# A minibinder against a putative restriction endonuclease domain

A methionine on a strand of the target offers a partner two things at once: a nonpolar side chain to lean on and a backbone to pair with. The target is a putative restriction endonuclease domain-containing protein from a Phycisphaerales bacterium, and its partner here is a 64-residue minibinder. All structures and effects on binding are computed, not measured.

Target sequence: MSAAPRYPREIGCAGLRMSARDYAELGELPDRTELIDGVVVMSPSPARAHNELLAEILFQLKAFARGNAGIRVFPETDLYLKANSVYRPDLAAYRAGRLPPVIERLTLPPDLIVEVLSPATKALDLITKRDDYEAFGVAEYWAADPVNGAIRCWRRQGAALAEMPAQGGSLASDALPGFVLDLAALARIVRG

Starting binder: MRRKKTYVVYAYSPSEPRPGVYVMDEDDVKRMLRDFPDFDYYFIDEDGNEYVVENGEPVRRRRR

This is the structural model for those sequences.
Amino acid sequence: MSAAPRYPREIGCAGLRMSARDYAELGELPDRTELIDGVVVMSPSPARAHNELLAEILFQLKAFARGNAGIRVFPETDLYLKANSVYRPDLAAYRAGRLPPVIERLTLPPDLIVEVLSPATKALDLITKRDDYEAFGVAEYWAADPVNGAIRCWRRQGAALAEMPAQGGSLASDALPGFVLDLAALARIVRG
Amino acid sequence: MRRKKTYVVYAYSPSEPRPGVYVMDEDDVKRMLRDFPDFDYYFIDEDGNEYVVENGEPVRRRRR
Repeated sequence: MSAAPRYPREIGCAGLRMSARDYAELGELPDRTELIDGVVVMSPSPARAHNELLAEILFQLKAFARGNAGIRVFPETDLYLKANSVYRPDLAAYRAGRLPPVIERLTLPPDLIVEVLSPATKALDLITKRDDYEAFGVAEYWAADPVNGAIRCWRRQGAALAEMPAQGGSLASDALPGFVLDLAALARIVRG
Repeated sequence: MRRKKTYVVYAYSPSEPRPGVYVMDEDDVKRMLRDFPDFDYYFIDEDGNEYVVENGEPVRRRRR
């Protein structure tokens, strides 16, 4: 059961090829976009459950950061890690000492990236963006599933991100030593 | 010097009325088709050729 194929004009700039400079000059767009290898990529607006799960993870990260000076957490903030690309992960976190005191742009790979999945973003998050972040040197990558609140976790093993076994109850971060995410809280969010 | 061919991908998940729009090389497309077989897909390659997926396989759309 498929919809008739659609061409790009129904979705604004999505699918167009442009430079990072031209992309920056577009201003605010009606949909969430990123620029990857010169192509405007787009995800439909996330469902409410997606946003509630993201808010809970951000809350726990921020709570940890308040007790651990120097840790920086950035929700939905552009990353400039590669020419002709502007990534915008749901969450990015940096260990103390990784970023200068005053920053205009995030140009260093985060220590931890979290993406909250949606049906429209799964392929991008689990294939393209994960591979790219691996190449950039991201230390830990989490993909959270808003259907059940589970998290798939990849951790850097040498040059590659390796997927860790499924976790129950809690998930400790290697990239942010001492941070432990309460997975039961996530499960309660998706149920309620 | 030759780069892998890339595609602009329009992916329609069963639960989302609007497509995700991505860029992927040949290897990523194969992984996507394997890992997300329930999506409907429309691809455009760098030469403007259009593709759809029928029975799990990319099929070039013909134009006049």

That methionine, M42, forms a backbone hydrogen bond with V21 in the binder's second strand. Nearby, the binder's helix lies against the target helix bearing A123 and I127. Each variant is compared with the baseline, the best design so far, and its mutations are carried forward only if it becomes the new baseline.

## T6W, Y10K and V21L

In the binder's first strand, T6 grazes target R17 and Y10 rests on P8, while second-strand V21 sits against target A14 and M42. Replacing all three is predicted to diminish binding sharply. No reliable pose emerges, so the cause is uncertain, though leucine may be too long for the valine's place.

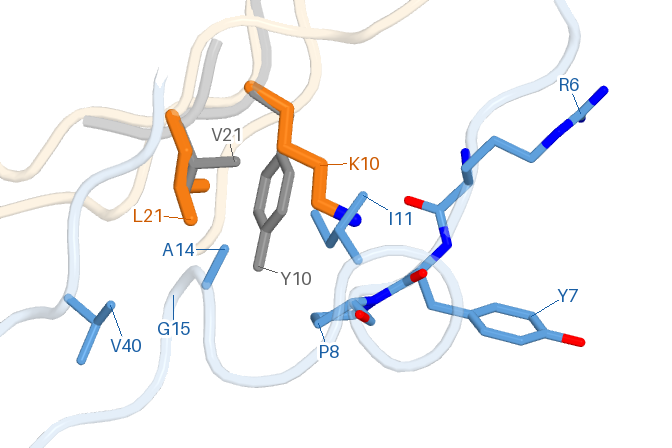
V21L and Y10K laid onto the baseline pose, with old side chains gray, new ones orange and target residues, including P8 and A14, blue. In every panel, a dashed line is a polar contact in that particular model; the text follows the consensus of the predictions, so the two can differ.

## Y10L, Y22F and V23L

Binder Y10 contacts target P8. In the second strand, Y22 meets target A123 and L124 and hydrogen-bonds to the A120 backbone, while V23 covers target I36 and V39. Predicted binding diminishes. L10 reaches Y7 as well as P8, but F22 keeps only L124 and L23 only V39, suggesting a poorer fit along the second strand.

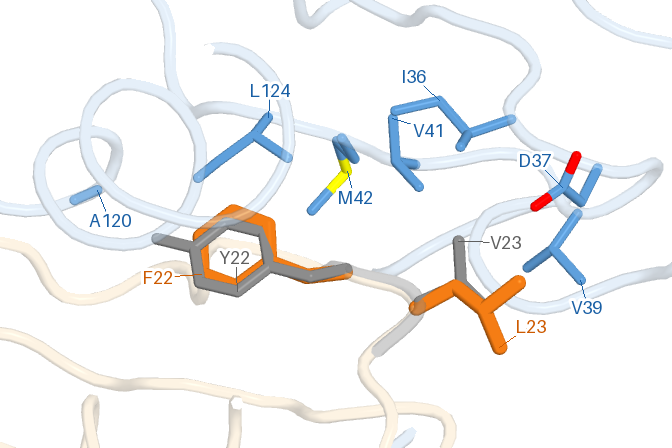
Y22F and V23L with target I36, V39, A120 and L124.

## V8Q, V21W and V23M

These binder valines cover nonpolar surface: V8 lies on target G15 and V39, V21 on A14 and M42, and V23 on I36 and V39. The mutations are expected to diminish binding greatly. The variant cannot be placed with confidence, plausibly because longer side chains crowd the paired strands.

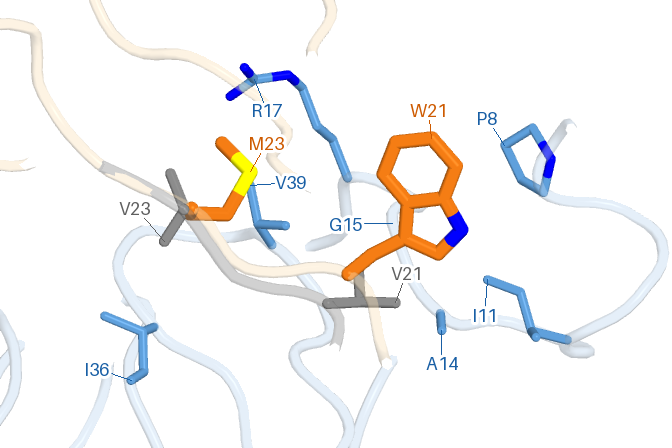
V21W and V23M laid onto the baseline pose, near target A14, I36 and V39.

## R61Y

R61, in the binder's fifth strand, only brushes target P5. Tyrosine leaves predicted binding about level. It skims target A4 and R6, apparently trading one marginal contact for another.

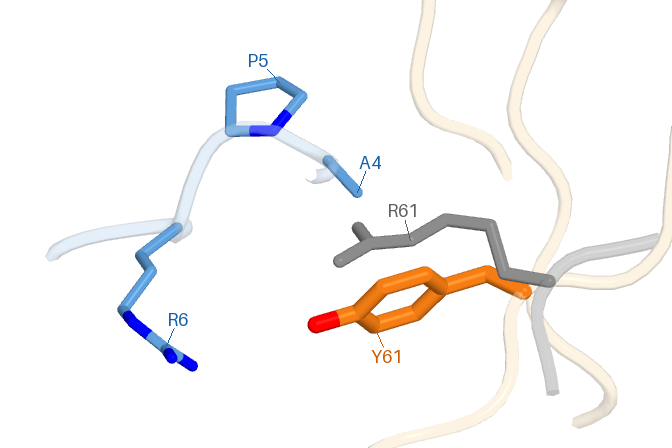
R61Y beside target A4, P5 and R6.

## Y12K, R18Q and D28S

Binder Y12, in the first strand, grazes target R6, and loop residue R18 forms a salt bridge with target D31. In the binder's helix, D28 touches target I127 near the like-charged D131. Modelled binding hardly moves. The salt bridge and the charge conflict both vanish, while binder K12 and P19 reach target Y7, V21 gains I11 and V23 gains V41. Gains and losses may cancel.

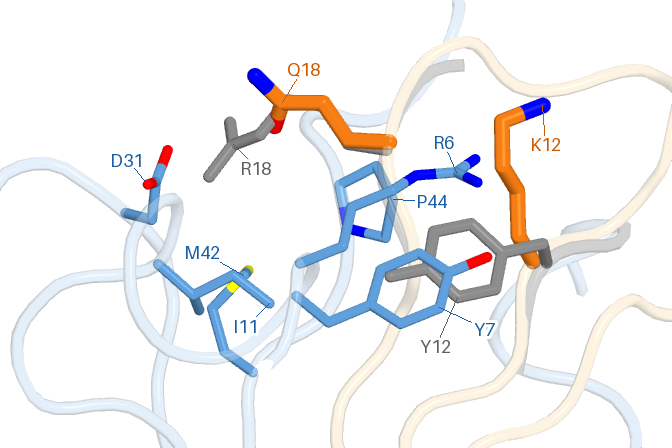
R18Q and Y12K with target R6, Y7, D31 and P44.

## D28T

Here only binder D28 changes, beside target I127 and D131. Threonine is predicted to boost binding, and this variant becomes the baseline. T28 makes only light contact with I127, while binder Y12 settles against target R6 and hydrogen-bonds to its backbone. Relief of repulsion between the two aspartates is a plausible contributor in this setting.

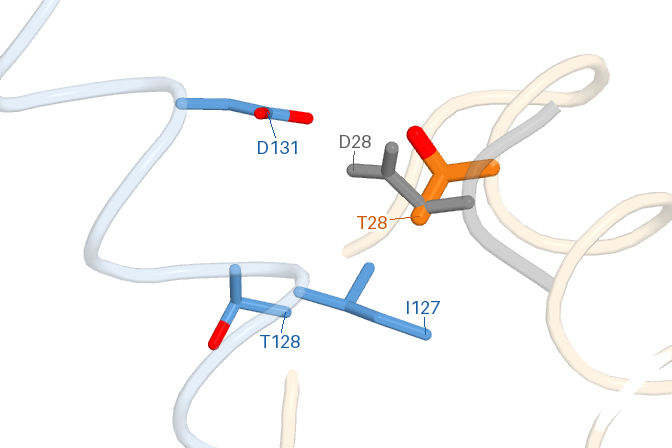
D28T facing target I127, T128 and D131.

## G20S, V23L and R31K

Second-strand G20 skims target M42 and P44, V23 contacts target I36, V39 and V41, and R31 in the binder's helix forms a salt bridge with D131. The combination diminishes computed binding. S20 meets target T121, but L23 loses V41 and K31 loses the salt bridge despite keeping the charge. Either loss could matter.

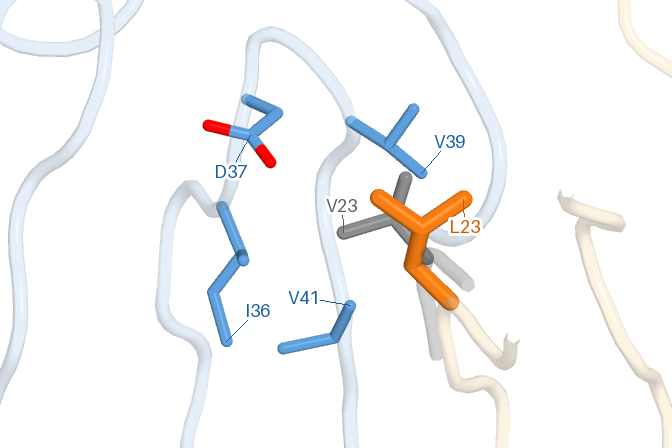
V23L against target I36, V39 and V41.

## R61Y alongside T28

In the current baseline, binder R61 just reaches target A4. The mutation has little predicted effect. Y61 now lies against target Y7 and contacts form with target R9 and M42, but binder Y10 releases P8 and Y12 releases R6, which looks like an even exchange.

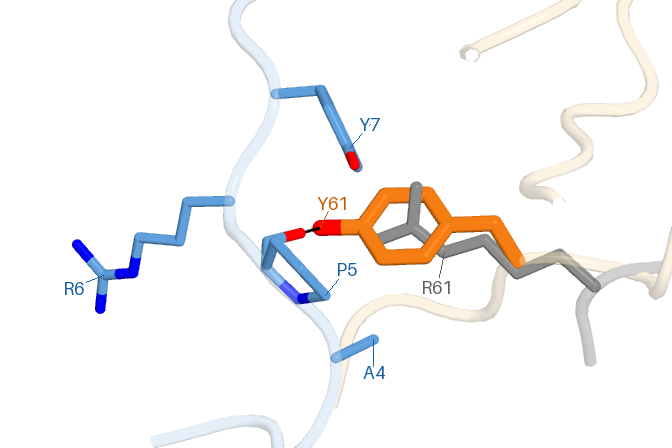
R61Y with target A4, P5, R6 and Y7.

## M32L

M32, in the binder's helix, makes glancing contact with target L124. Binding is expected to stay much the same with leucine. L32 brushes target A123 and I127, so neither side chain seems to contribute much here.

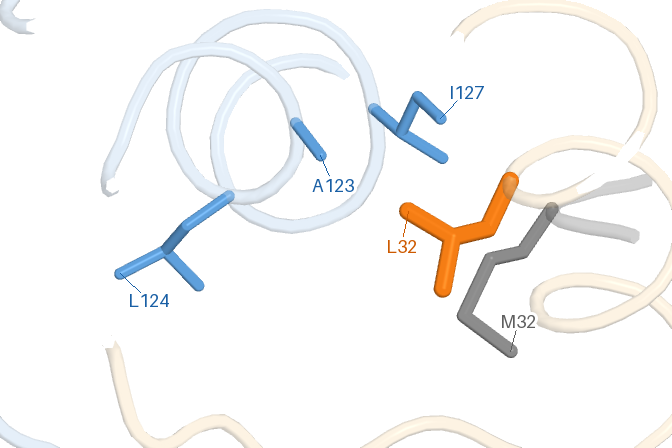
M32L near target A123, L124 and I127.

## V8I, F36D and V52I

Binder V8 rests on target G15 and V39, loop residue F36 covers target A123, L124 and I127, and fourth-strand V52 has no lasting contact. Together the mutations are predicted to diminish binding. I8 keeps the valine's partners and I52 stays clear, but D36 barely reaches the target helix. Swapping an aromatic ring for a charge beside nonpolar surface is the likeliest cause, though it is not tested alone.

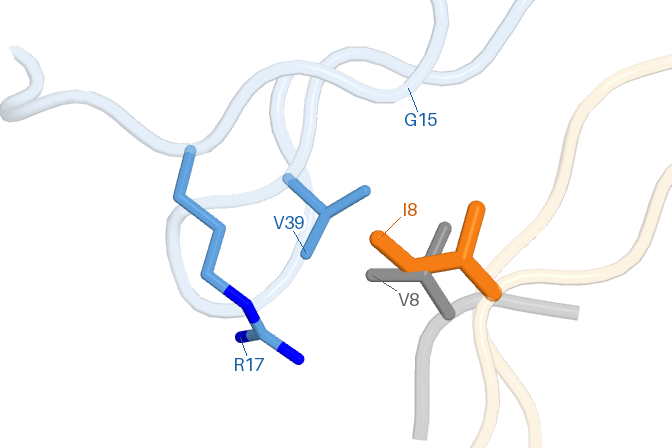
V8I with target G15, R17 and V39.

## V21S

Binder V21 nestles against target A14 and M42 while pairing with the M42 backbone. Serine alone diminishes predicted binding severely. The backbone pairing survives and S21 adds another hydrogen bond to M42, yet the nonpolar packing is gone. A polar bond apparently cannot replace the burial of valine's methyl groups.

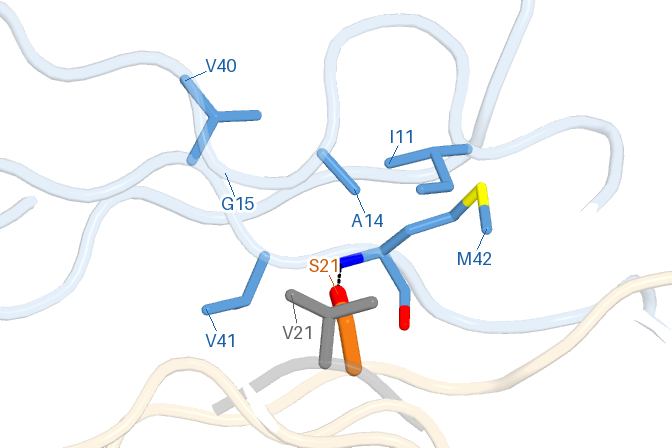
V21S among target I11, A14 and M42.

## F39P, Y42F and R61Y

Binder loop residue F39 lies on target T121 and L124, third-strand Y42 has no stable partner, and R61 grazes target A4. This variant is predicted to boost binding greatly and becomes the baseline, with T28 retained.

P39 only skims target P119, but F42 meets P8 and Y61 meets P5 and Y7. Binder E16 also gains P119 and a hydrogen bond to the A120 backbone. Aromatic rings pack well against prolines, which may help hold the target's N-terminal loop. R61Y alone makes little difference in earlier baselines, so the gain probably needs at least one of its companions.

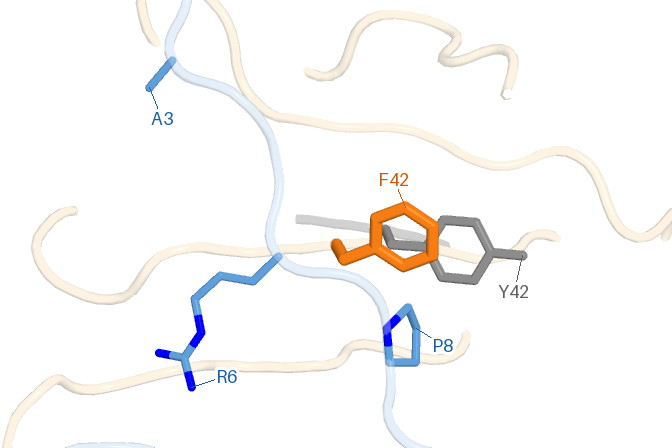
Y42F beside target A3, R6 and P8.

## Y22F, R31N and R63E

Binder Y22 contacts target V41, T121 and L124 and bonds to the A120 backbone. R31 engages target I127 and D131, and R63 in the binder's tail leans on Y7. Computed binding is essentially unchanged. F22 keeps the ring's packing, although the hydrogen bond, the D131 salt bridge and the tail contact disappear. These seem dispensable here, or are offset as binder Y10 and Y12 shift along the target's N-terminal loop.

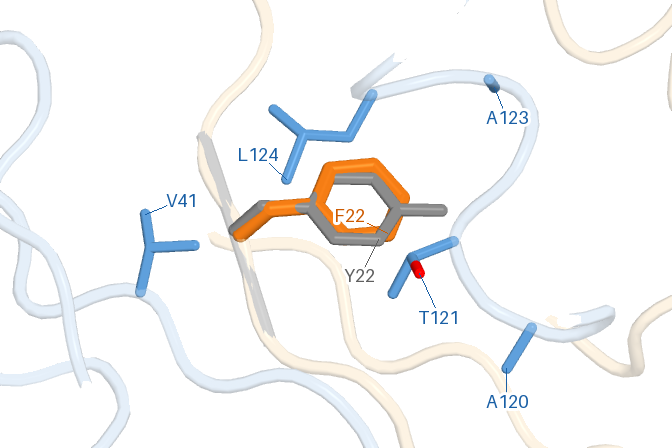
Y22F with target V41, A120, T121 and L124.

## M32L alongside P39, F42 and Y61

Binder M32 now rests on target A123. In this setting, leucine is predicted to diminish binding. L32 again only brushes A123 and I127. The shorter, branched side chain probably costs more now because methionine has a firm contact to lose.

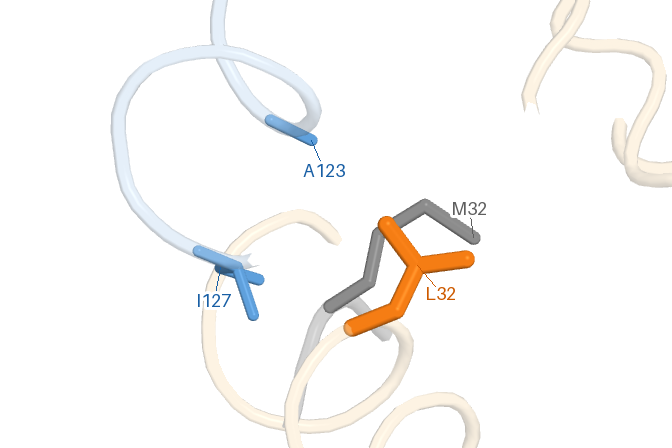
M32L opposite target A123 and I127.

## Y22F, V23P and T28D

Binder Y22 lies against target V41, T121 and L124 and bonds to A120, V23 covers I36 and V39, and T28 touches I127. The mutations boost predicted binding, giving a new baseline.

All three positions keep their packing partners, and binder M24 gains target I127. However, the tyrosine's hydrogen bond and several contacts elsewhere are lost, and D28 again sits near D131. The contacts do not explain the gain. Proline might restrain the backbone in a useful shape, but no variant isolates it.

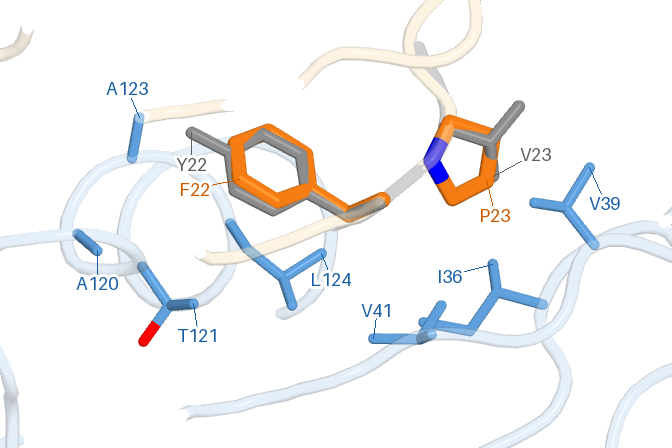
Y22F and V23P with target I36, V39, V41, T121 and L124.

## What the target wants

The best design carries Y22F, V23P, F39P, Y42F and R61Y, with position 28 back at aspartate. Its interface is modelled with confidence, and it is predicted to bind far better than the start.

Final binder: MRRKKTYVVYAYSPSEPRPGVFPMDEDDVKRMLRDFPDPDYFFIDEDGNEYVVENGEPVRYRRR

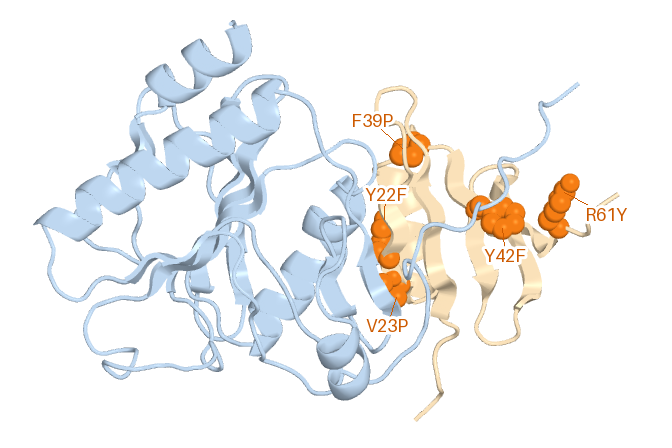
The final complex, with the target pale blue, the binder pale orange and side chains that differ from the start as orange spheres.

The predictions favor a binder strand paired with target M42 and carrying a compact nonpolar side chain at position 21, where every variant that replaces valine fares much worse. Position 22 suits an aromatic ring against target L124, with the hydroxyl optional. Position 23 suits valine or proline over target I36 and V39, whereas leucine and methionine appear only in losing combinations.

Around that strand, the favored binder keeps M32 and F36 against the target helix and combines P39 with aromatic F42 and Y61, which meet the proline-rich N-terminal loop. Charge preferences are less firm: either salt bridge can be lost in a neutral combination, and threonine helps at position 28 in one setting although the best design has aspartate. The predictions mainly warn against polarity or extra bulk at position 21 and, more tentatively, against longer side chains at 23 or an acid in place of F36.